Designing a minibinder for a Triticum urartu FBD domain-containing protein

The target is an FBD domain-containing protein from the wild wheat Triticum urartu, or possibly one domain of it.

Target sequence: MEASSLETASVLLSEGDITTCDADGIRQFLGGLSGVRSLDFYCGDRQLEVKNNHGWCPTFNNLTNLTLDSWCVHADLYALIVFLQNSPNLKKLTLKLNEPRYHNGVVSAIIGELEDRSFTCEQLEIVEIICSEGNELLLLGVYQFLLEEGGIRPDQMRVSHRN

Starting 91-residue binder: MRRRRLRIRLKFRIGEDDPLILELNARVNDSISIEEVEEVRYLDEDGEWREIDSERSARREGEIIKAFLRGEDREEFIRFFEEFLRRYRRR

The two are predicted to dock like this:
């Protein structure tokens, strides 16, 4: 059961000493937000390994707007794909490609197992990618993935640069 | 050993009233379960963040928010925030 009055959630997980998360815990946390229409999810953790990977992302049935930062495109787009697979009514995706955070040569990312990399977002109208200086390779990688695997047309893609 | 921090901003729209915007700052464990609520704030009509009365609020409202984030008692959570919004907006 979802809260009918909750419209928007903006979440920031900041780095701590703990680099693993329990999948059931993450699912329960995100499940509390699964009814929102707009979600901003920012993660500043190093590599966040999901233990007991039994479906950590709930279905966001009402989600029309999703904003993620650069952590979601690392580790071969794992987290981005999982969110897209669980956001069937998504209309707008915003990716903020900030300078990658590195700790001892390890970039921020959620790490888990993904057998199927396909997704379908039939309602998707706009993908906005805001890229800070120095992240052109990351931009090209995610842009190409969305075109080739996501079926996103170039006229749906908005790329802007931020100093 | 430092625990992970969670900042979460929630926007509630109830009827035609202005939305209620809350911010929770907390320390969480490896299951993203809240171990310590550091701060609960709301955005007032002037665009300023105001701390919810921390003496009473930290105990009760913190527990309700934690239960909501765990997927528990969602109907009670909605009623709580609807009643809070009603009182806040009438003042």
């Amino acid at each position: 059961m979802e809260a009918s009055s909750l419209e928007t959630a903006s979440v920031l997980l900041s780095e701590g000493d703990i680099t693993t998360c329990d999948a059931d815990g993450i699912r329960q946390f995100l499940g509390g937000l699964s009814g929102v229409r707009s979600l901003d999810f920012y993660c500043g953790d190093r590599q966040l390994e999901v233990k007991n990977n039994h479906g950590w992302c709930p279905t966001f049935n009402n989600l029309t707007n999703l904003t993620l930062d650069s952590w979601c495109v690392h580790a071969d787009l794992y987290a981005l794909i999982v969110f897209l697979q669980n956001s069937p009514n998504l209309k707008k995706l915003t990716l903020k490609l900030n300078e990658p955070r590195y700790h001892n040569g390890v970039v921020s990312a959620i790490i888990g197992e993904l057998e199927d990399r396909s997704f379908t977002c039939e309602q998707l109208e706009i993908v906005e990618i805001i890229c800070s200086e120095g992240n052109e390779l990351l931009l090209l990688g995610v842009y190409q993935f969305l075109l080739e695997e996501g079926g996103i047309r170039p006229d749906q893609m908005r790329v802007s640069h931020r100093n | 050993m430092r625990r992970r921090r969670l900042r979460i901003r929630l926007k509630f729209r109830i009827g035609e009233d202005d939305p209620l915007i809350l911010e929770l700052n907390a320390r969480v464990n490896d299951s993203i379960s809240i171990e310590e609520v550091e701060e609960v704030r709301y955005l007032d009509e002037d665009g300023e963040w105001r701390e919810i009365d921390s003496e009473r609020s930290a105990r009760r409202e913190g527990e309700i928010i934690k239960a909501f984030l765990r997927g528990e008692d969602r109907e009670e959570f909605i009623r709580f925030f609807e009643e809070f919004l009603r009182r806040y907006r009438r003042r």

The site comprises the target's strand from E7 to S14, the flanking loops, a short strand ending at D22, and a helical face bearing I26, F29 and L33. The binder's first strand pairs with the longer target strand through backbone hydrogen bonds. All structures and outcomes here are computed, so experiments might show something different.

Each variant mutates the incumbent, the best binder so far.

Would I8→L with R70→A make the binder better?

Result: Probably, yes; predicted binding improves. On the binder's first strand, I8 touches target V11, F29 and L33, while L8 keeps only L33. Helix position 70 just grazes target Q28 either way. These contacts do not explain the gain, and both mutations carry forward.

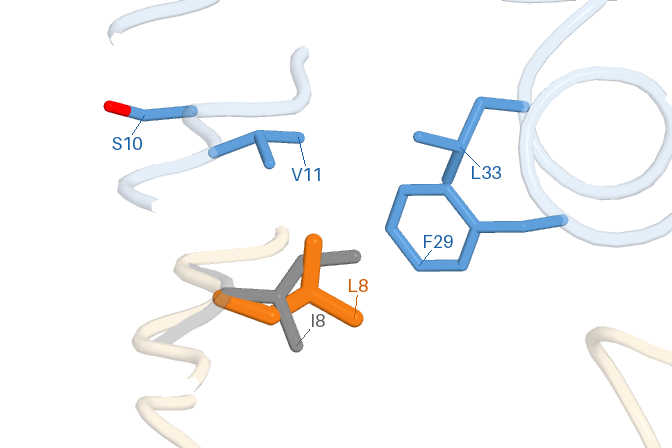
I8→L beside target V11, F29 and L33, with the old side chain gray, the new one orange and target residues blue. Here and below, any dashes link polar atoms that lie close in one sampled model; the discussion ignores those that don't recur across predictions.

Does R4→M with G15→A raise, lower or preserve binding?

Result: It is predicted to preserve it. Binder R4, at the start of the strand, gives up hydrogen bonds to target T19 and Q47, and methionine lies against target I18. Binder loop position 15 loses its backbone bond to target A3. Gains and losses may cancel, and the incumbent stays.

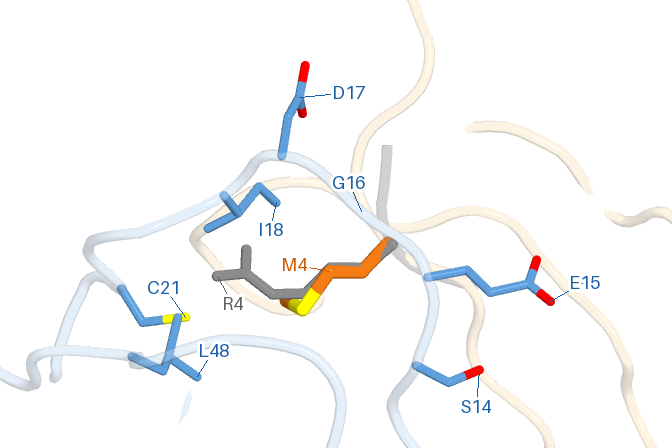
R4→M near target E15, D17 and I18.

Would K11→R, D30→W, S31→R and A70→H count as affinity maturation?

Result: No, predicted affinity stays flat. Binder R11 retains lysine's salt bridge to target E7. In the binder's loop, W30 keeps the backbone bond to target D22 and R31 adds a salt bridge to it, while helix residue H70 meets target Q28. The added contacts bring no net benefit.

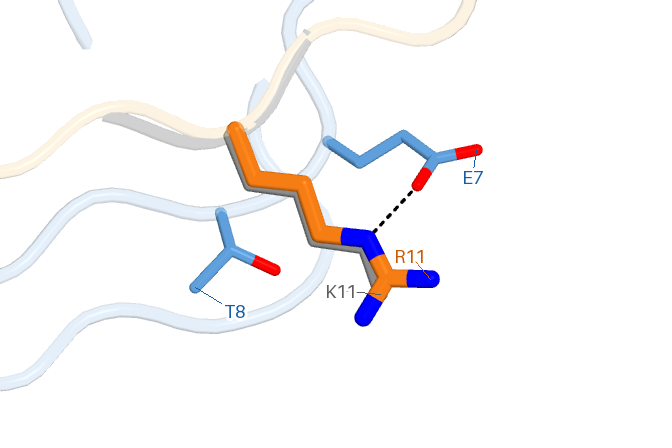
K11→R beside target E7 and T8.

True or false: the M1→S, R3→S variant and the incumbent bind about equally?

Result: True, as modelled. Serine loses binder M1's contacts with target D17 and T19, and position 3 only brushes target E15 before and after. These two side chains in the binder's opening loop seem dispensable.

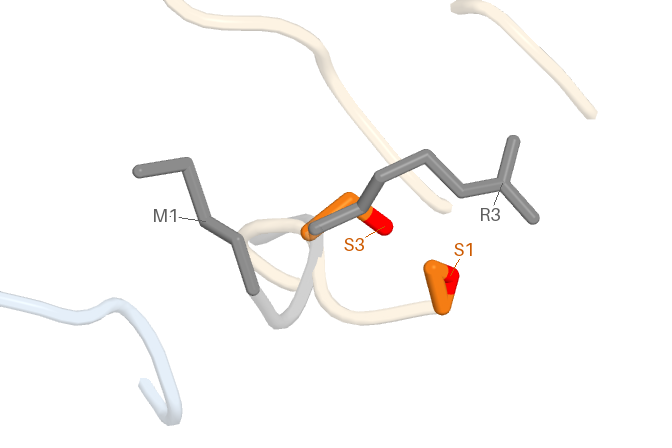
M1→S and R3→S, with the old binder overlaid on the new pose and no target residue close enough to draw.

Is R4→M with I32→F an improvement over the incumbent?

Result: No, it is predicted to be on par. Binder M4 trades arginine's hydrogen bonds for nonpolar contact with target L13 and I18. In the binder's loop, F32 keeps isoleucine's contacts with target L13, C21 and F29 and adds G25 and I26. The ring fits, without evident advantage.

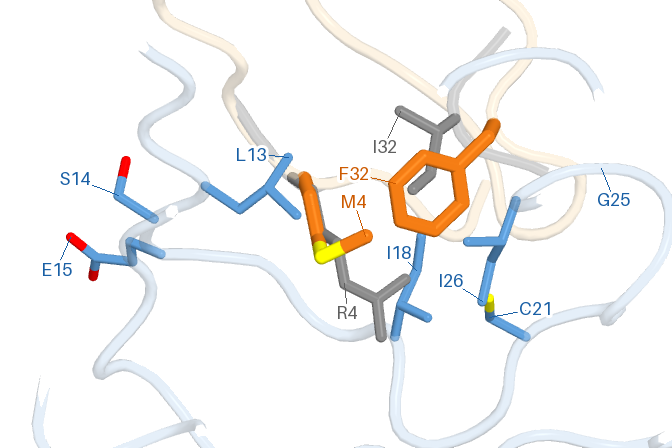
R4→M and I32→F among target L13, I18, C21 and I26.

Would R4→M, K11→R, P19→I and R74→E make the binder better?

Result: Probably, yes; predicted binding improves. Binder M4 again settles on target L13 and I18, and R11 keeps the bridge to target E7. Position 19, on the binder's second strand, has no lasting target contact either way, while helix position 74 goes from none to skimming target S4 and S5.

The first two mutations have already appeared in neutral variants, so the other two, or the combination, may matter. The contacts cannot settle this, and all four join the incumbent.

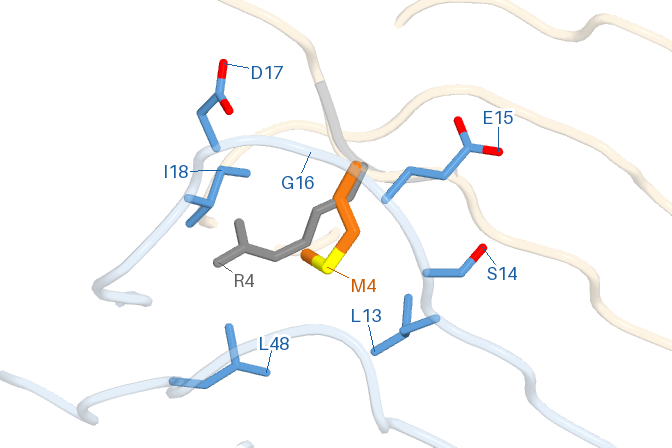
R4→M beside target L13 and I18.

Does R2→P with F68→I raise, lower or preserve binding?

Result: It is predicted to lower it. Binder R2 rests on target G16 and hydrogen-bonds to D17 through its backbone, whereas proline, which has no backbone NH, hardly reaches that loop. Binder helix position 68 is marginal to the interface either way, though losing its ring could disturb the binder's own packing.

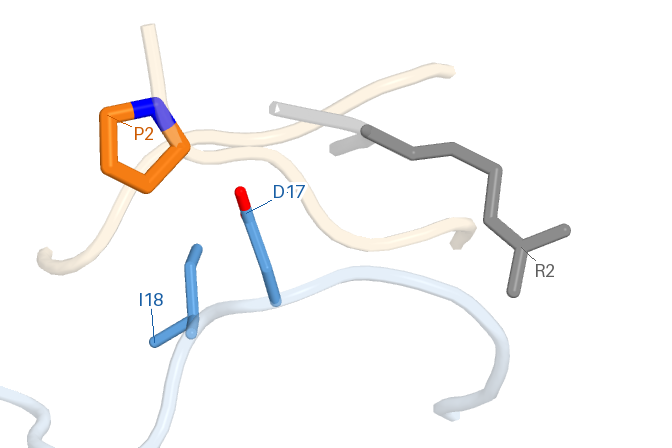
R2→P near target D17 and I18, with the old binder overlaid on the new pose.

Would R5→M, R7→K, F68→Y and L69→M count as affinity maturation?

Result: No, predicted affinity erodes. Binder positions 5 and 7 keep their backbone bonds to target S14 and L12, but M5 removes a positive charge beside target E15. On the binder's helix, Y68 remains peripheral and M69 gains contact with target F29, G32 and L33. Meanwhile, binder L8 loses target L33 and binder R27 loses its salt bridge to target E15, which may outweigh that gain.

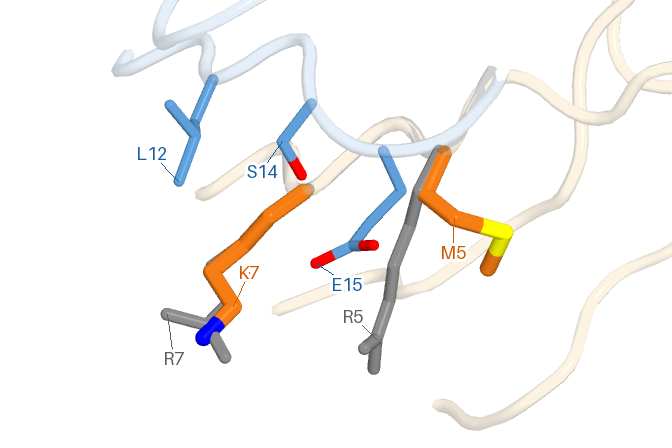
R5→M and R7→K along target L12, S14 and E15.

True or false: the R13→T, S31→R variant and the incumbent bind about equally?

Result: False; the variant is predicted to bind worse. On the binder's strand, T13 replaces arginine's salt bridge to target E7 with a hydrogen bond, and R11 loses its bridge there too. Binder R31 gains a bridge to target D22, as it did in an earlier neutral variant, so weaker charge pairing at target E7 is the likelier cause.

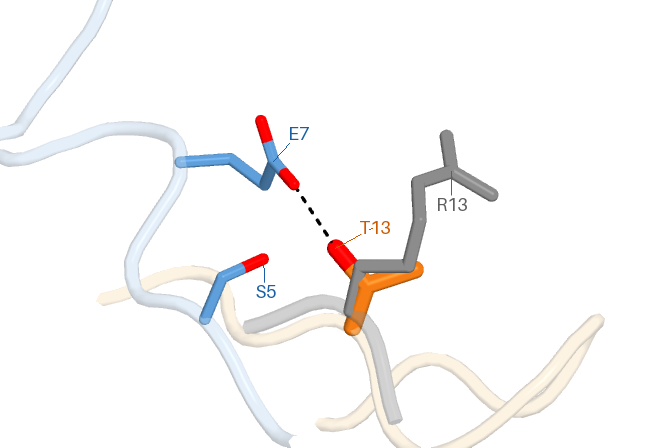
R13→T beside target S5 and E7.

Is M4→L, R5→Y, F12→W and D30→K an improvement over the incumbent?

Result: No, it is a predicted step backward. Binder position 4 moves from target L13 and I18 to E15 and C21, and position 5 from target E15 to G16. Binder W12 keeps phenylalanine's contacts with target S5 and L6, while K30 loses target I18. The bridge from binder R27 to target E15 also disappears, and no single mutation can be blamed.

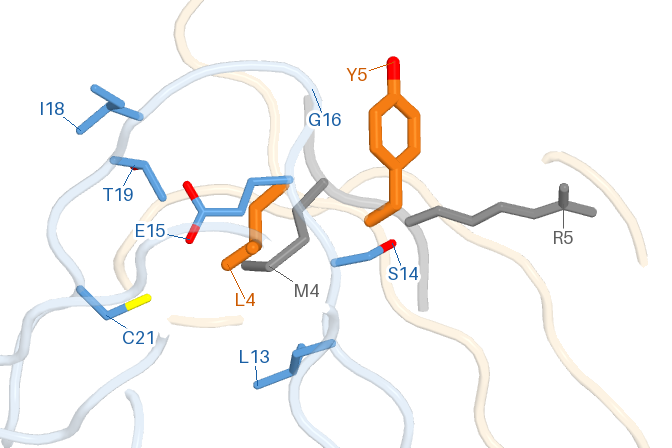
M4→L and R5→Y near target L13, E15, G16, I18 and C21.

Would D30→Q with E74→R make the binder better?

Result: Probably not; predicted binding is worse. Binder Q30 keeps the backbone bond to target D22 but loses I18. Binder position 74 returns to arginine, grazing target G32 instead of S4 and S5. Such small contact changes explain little, although the outcome is consistent with glutamate helping at 74.

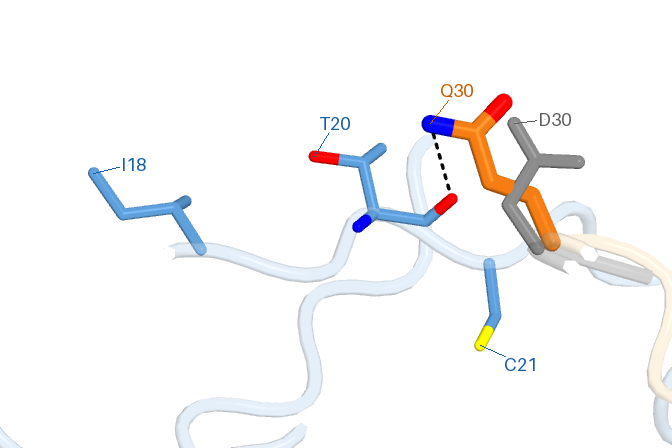
D30→Q near target I18, T20 and C21.

Does I32→F with F68→I raise, lower or preserve binding?

Result: It is predicted to lower it. Binder F32 retains target L13, I26 and F29 and adds C21, while I68 loses phenylalanine's faint touch on target S5. I32→F has appeared in a neutral variant, and every variant replacing F68 fares worse. That suggests, without isolating it, a role for F68 in supporting the binder's fold.

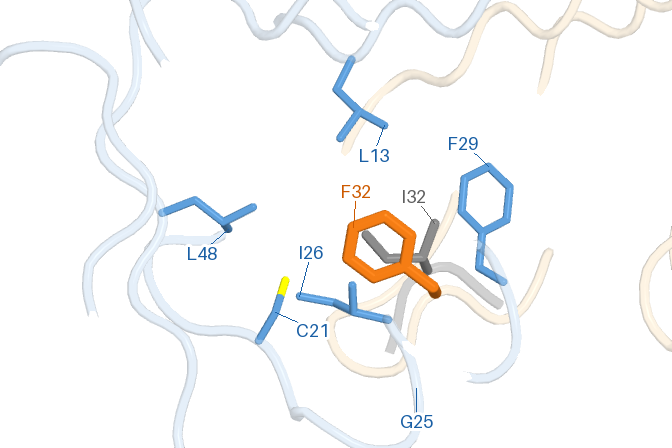
I32→F among target L13, C21, I26 and F29.

Would R5→Q, L6→E, R27→H and I32→T count as affinity maturation?

Result: No, predicted affinity erodes sharply. Binder E6 puts a carboxylate where leucine met target L13 and F29, and the smaller, polar T32 largely withdraws from the same patch. Binder Q5 keeps its backbone bond to target S14 but leaves E15, and H27, on the second strand, loses the salt bridge to that glutamate. Burying charge while shedding both hydrophobic and ionic contacts plausibly explains the large drop.

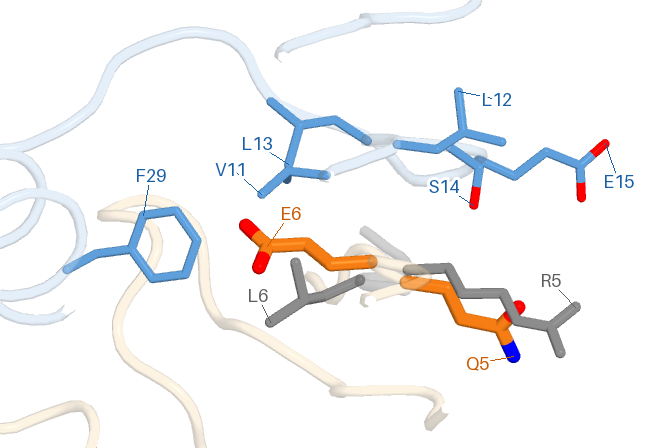
R5→Q and L6→E near target L13, S14, E15 and F29.

True or false: the F12→E, I14→P, A70→V, E74→K variant and the incumbent bind about equally?

Result: False; the variant is predicted to bind far worse. Binder E12 gives up phenylalanine's packing on target S5 and L6. Position 14 has no stable target contact either way, but proline may distort the strand. On the binder's helices, V70 gains target Q28 and K74 loses its light contacts. The pose shifts, with binder R3 replacing R5 as the backbone partner of target S14, suggesting disrupted strand pairing.

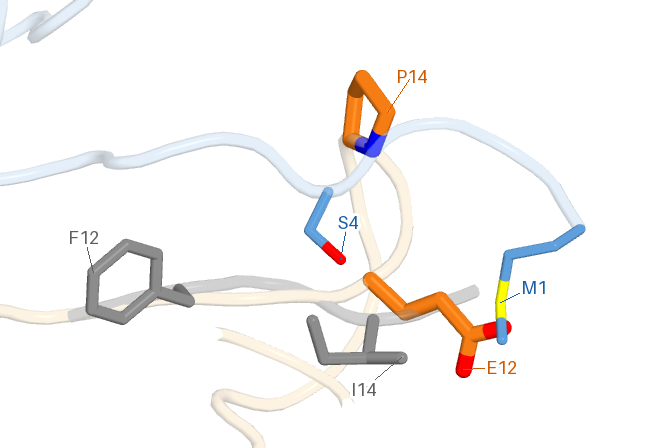
F12→E and I14→P near target M1 and S4, with the old binder overlaid on the new pose.

Is R9→F with R13→W an improvement over the incumbent?

Result: No, it is a predicted step backward. Both binder positions keep their backbone bonds, and F9 adds packing against target S10. Binder W13, like threonine earlier, hydrogen-bonds to target E7 but cannot form a salt bridge, again suggesting that the charge matters.

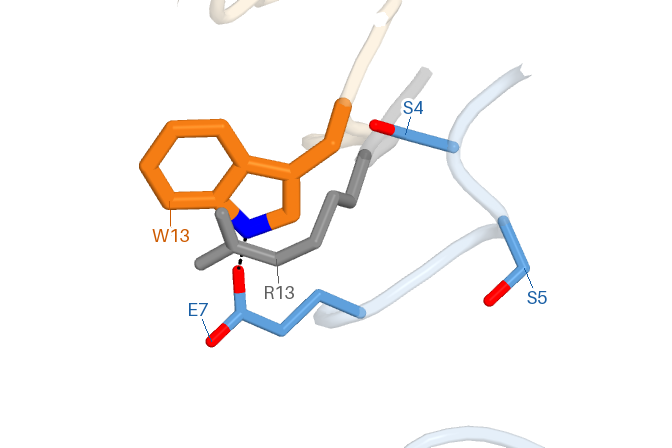
R13→W beside target S4, S5 and E7.

The best design carries I8→L, R70→A, R4→M, K11→R, P19→I and R74→E. It has a confidently modelled interface and is predicted to bind far better than the start.

Final sequence: MRRMRLRLRLRFRIGEDDILILELNARVNDSISIEEVEEVRYLDEDGEWREIDSERSARREGEIIKAFLAGEDEEEFIRFFEEFLRRYRRR

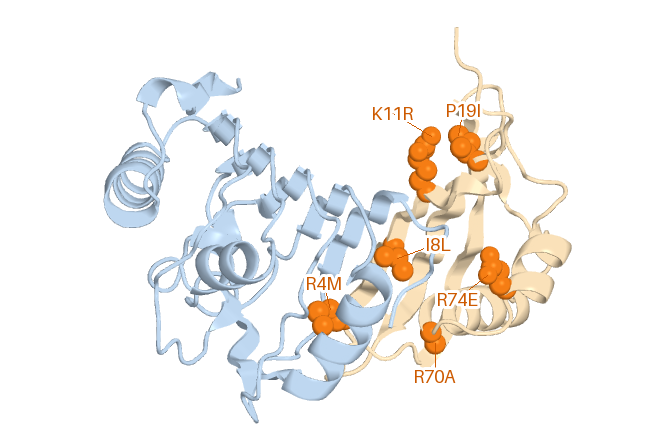
The final complex, with the target pale blue, the binder pale orange and side chains that differ from the start as orange spheres.

For this target, the predictions favor an unbroken binder strand whose positions 5, 7, 9, 11 and 13 pair with the target backbone from S14 to S5. They favor hydrophobic side chains at binder positions 4, 6, 8 and 32 against target L13, I18, I26, F29 and L33, and at 10 and 12 against target L6. Positive charge suits binder positions 11 and 13 beside target E7, and 5 and 27 beside target E15.

They also favor keeping binder R2, D30, F68 and E74, though every mutation here is tested in combination. They disfavor acidic or polar residues at the hydrophobic positions, proline at 2 or 14, and uncharged replacements for R5 or R13. Extra contacts alone are a poor guide to predicted binding.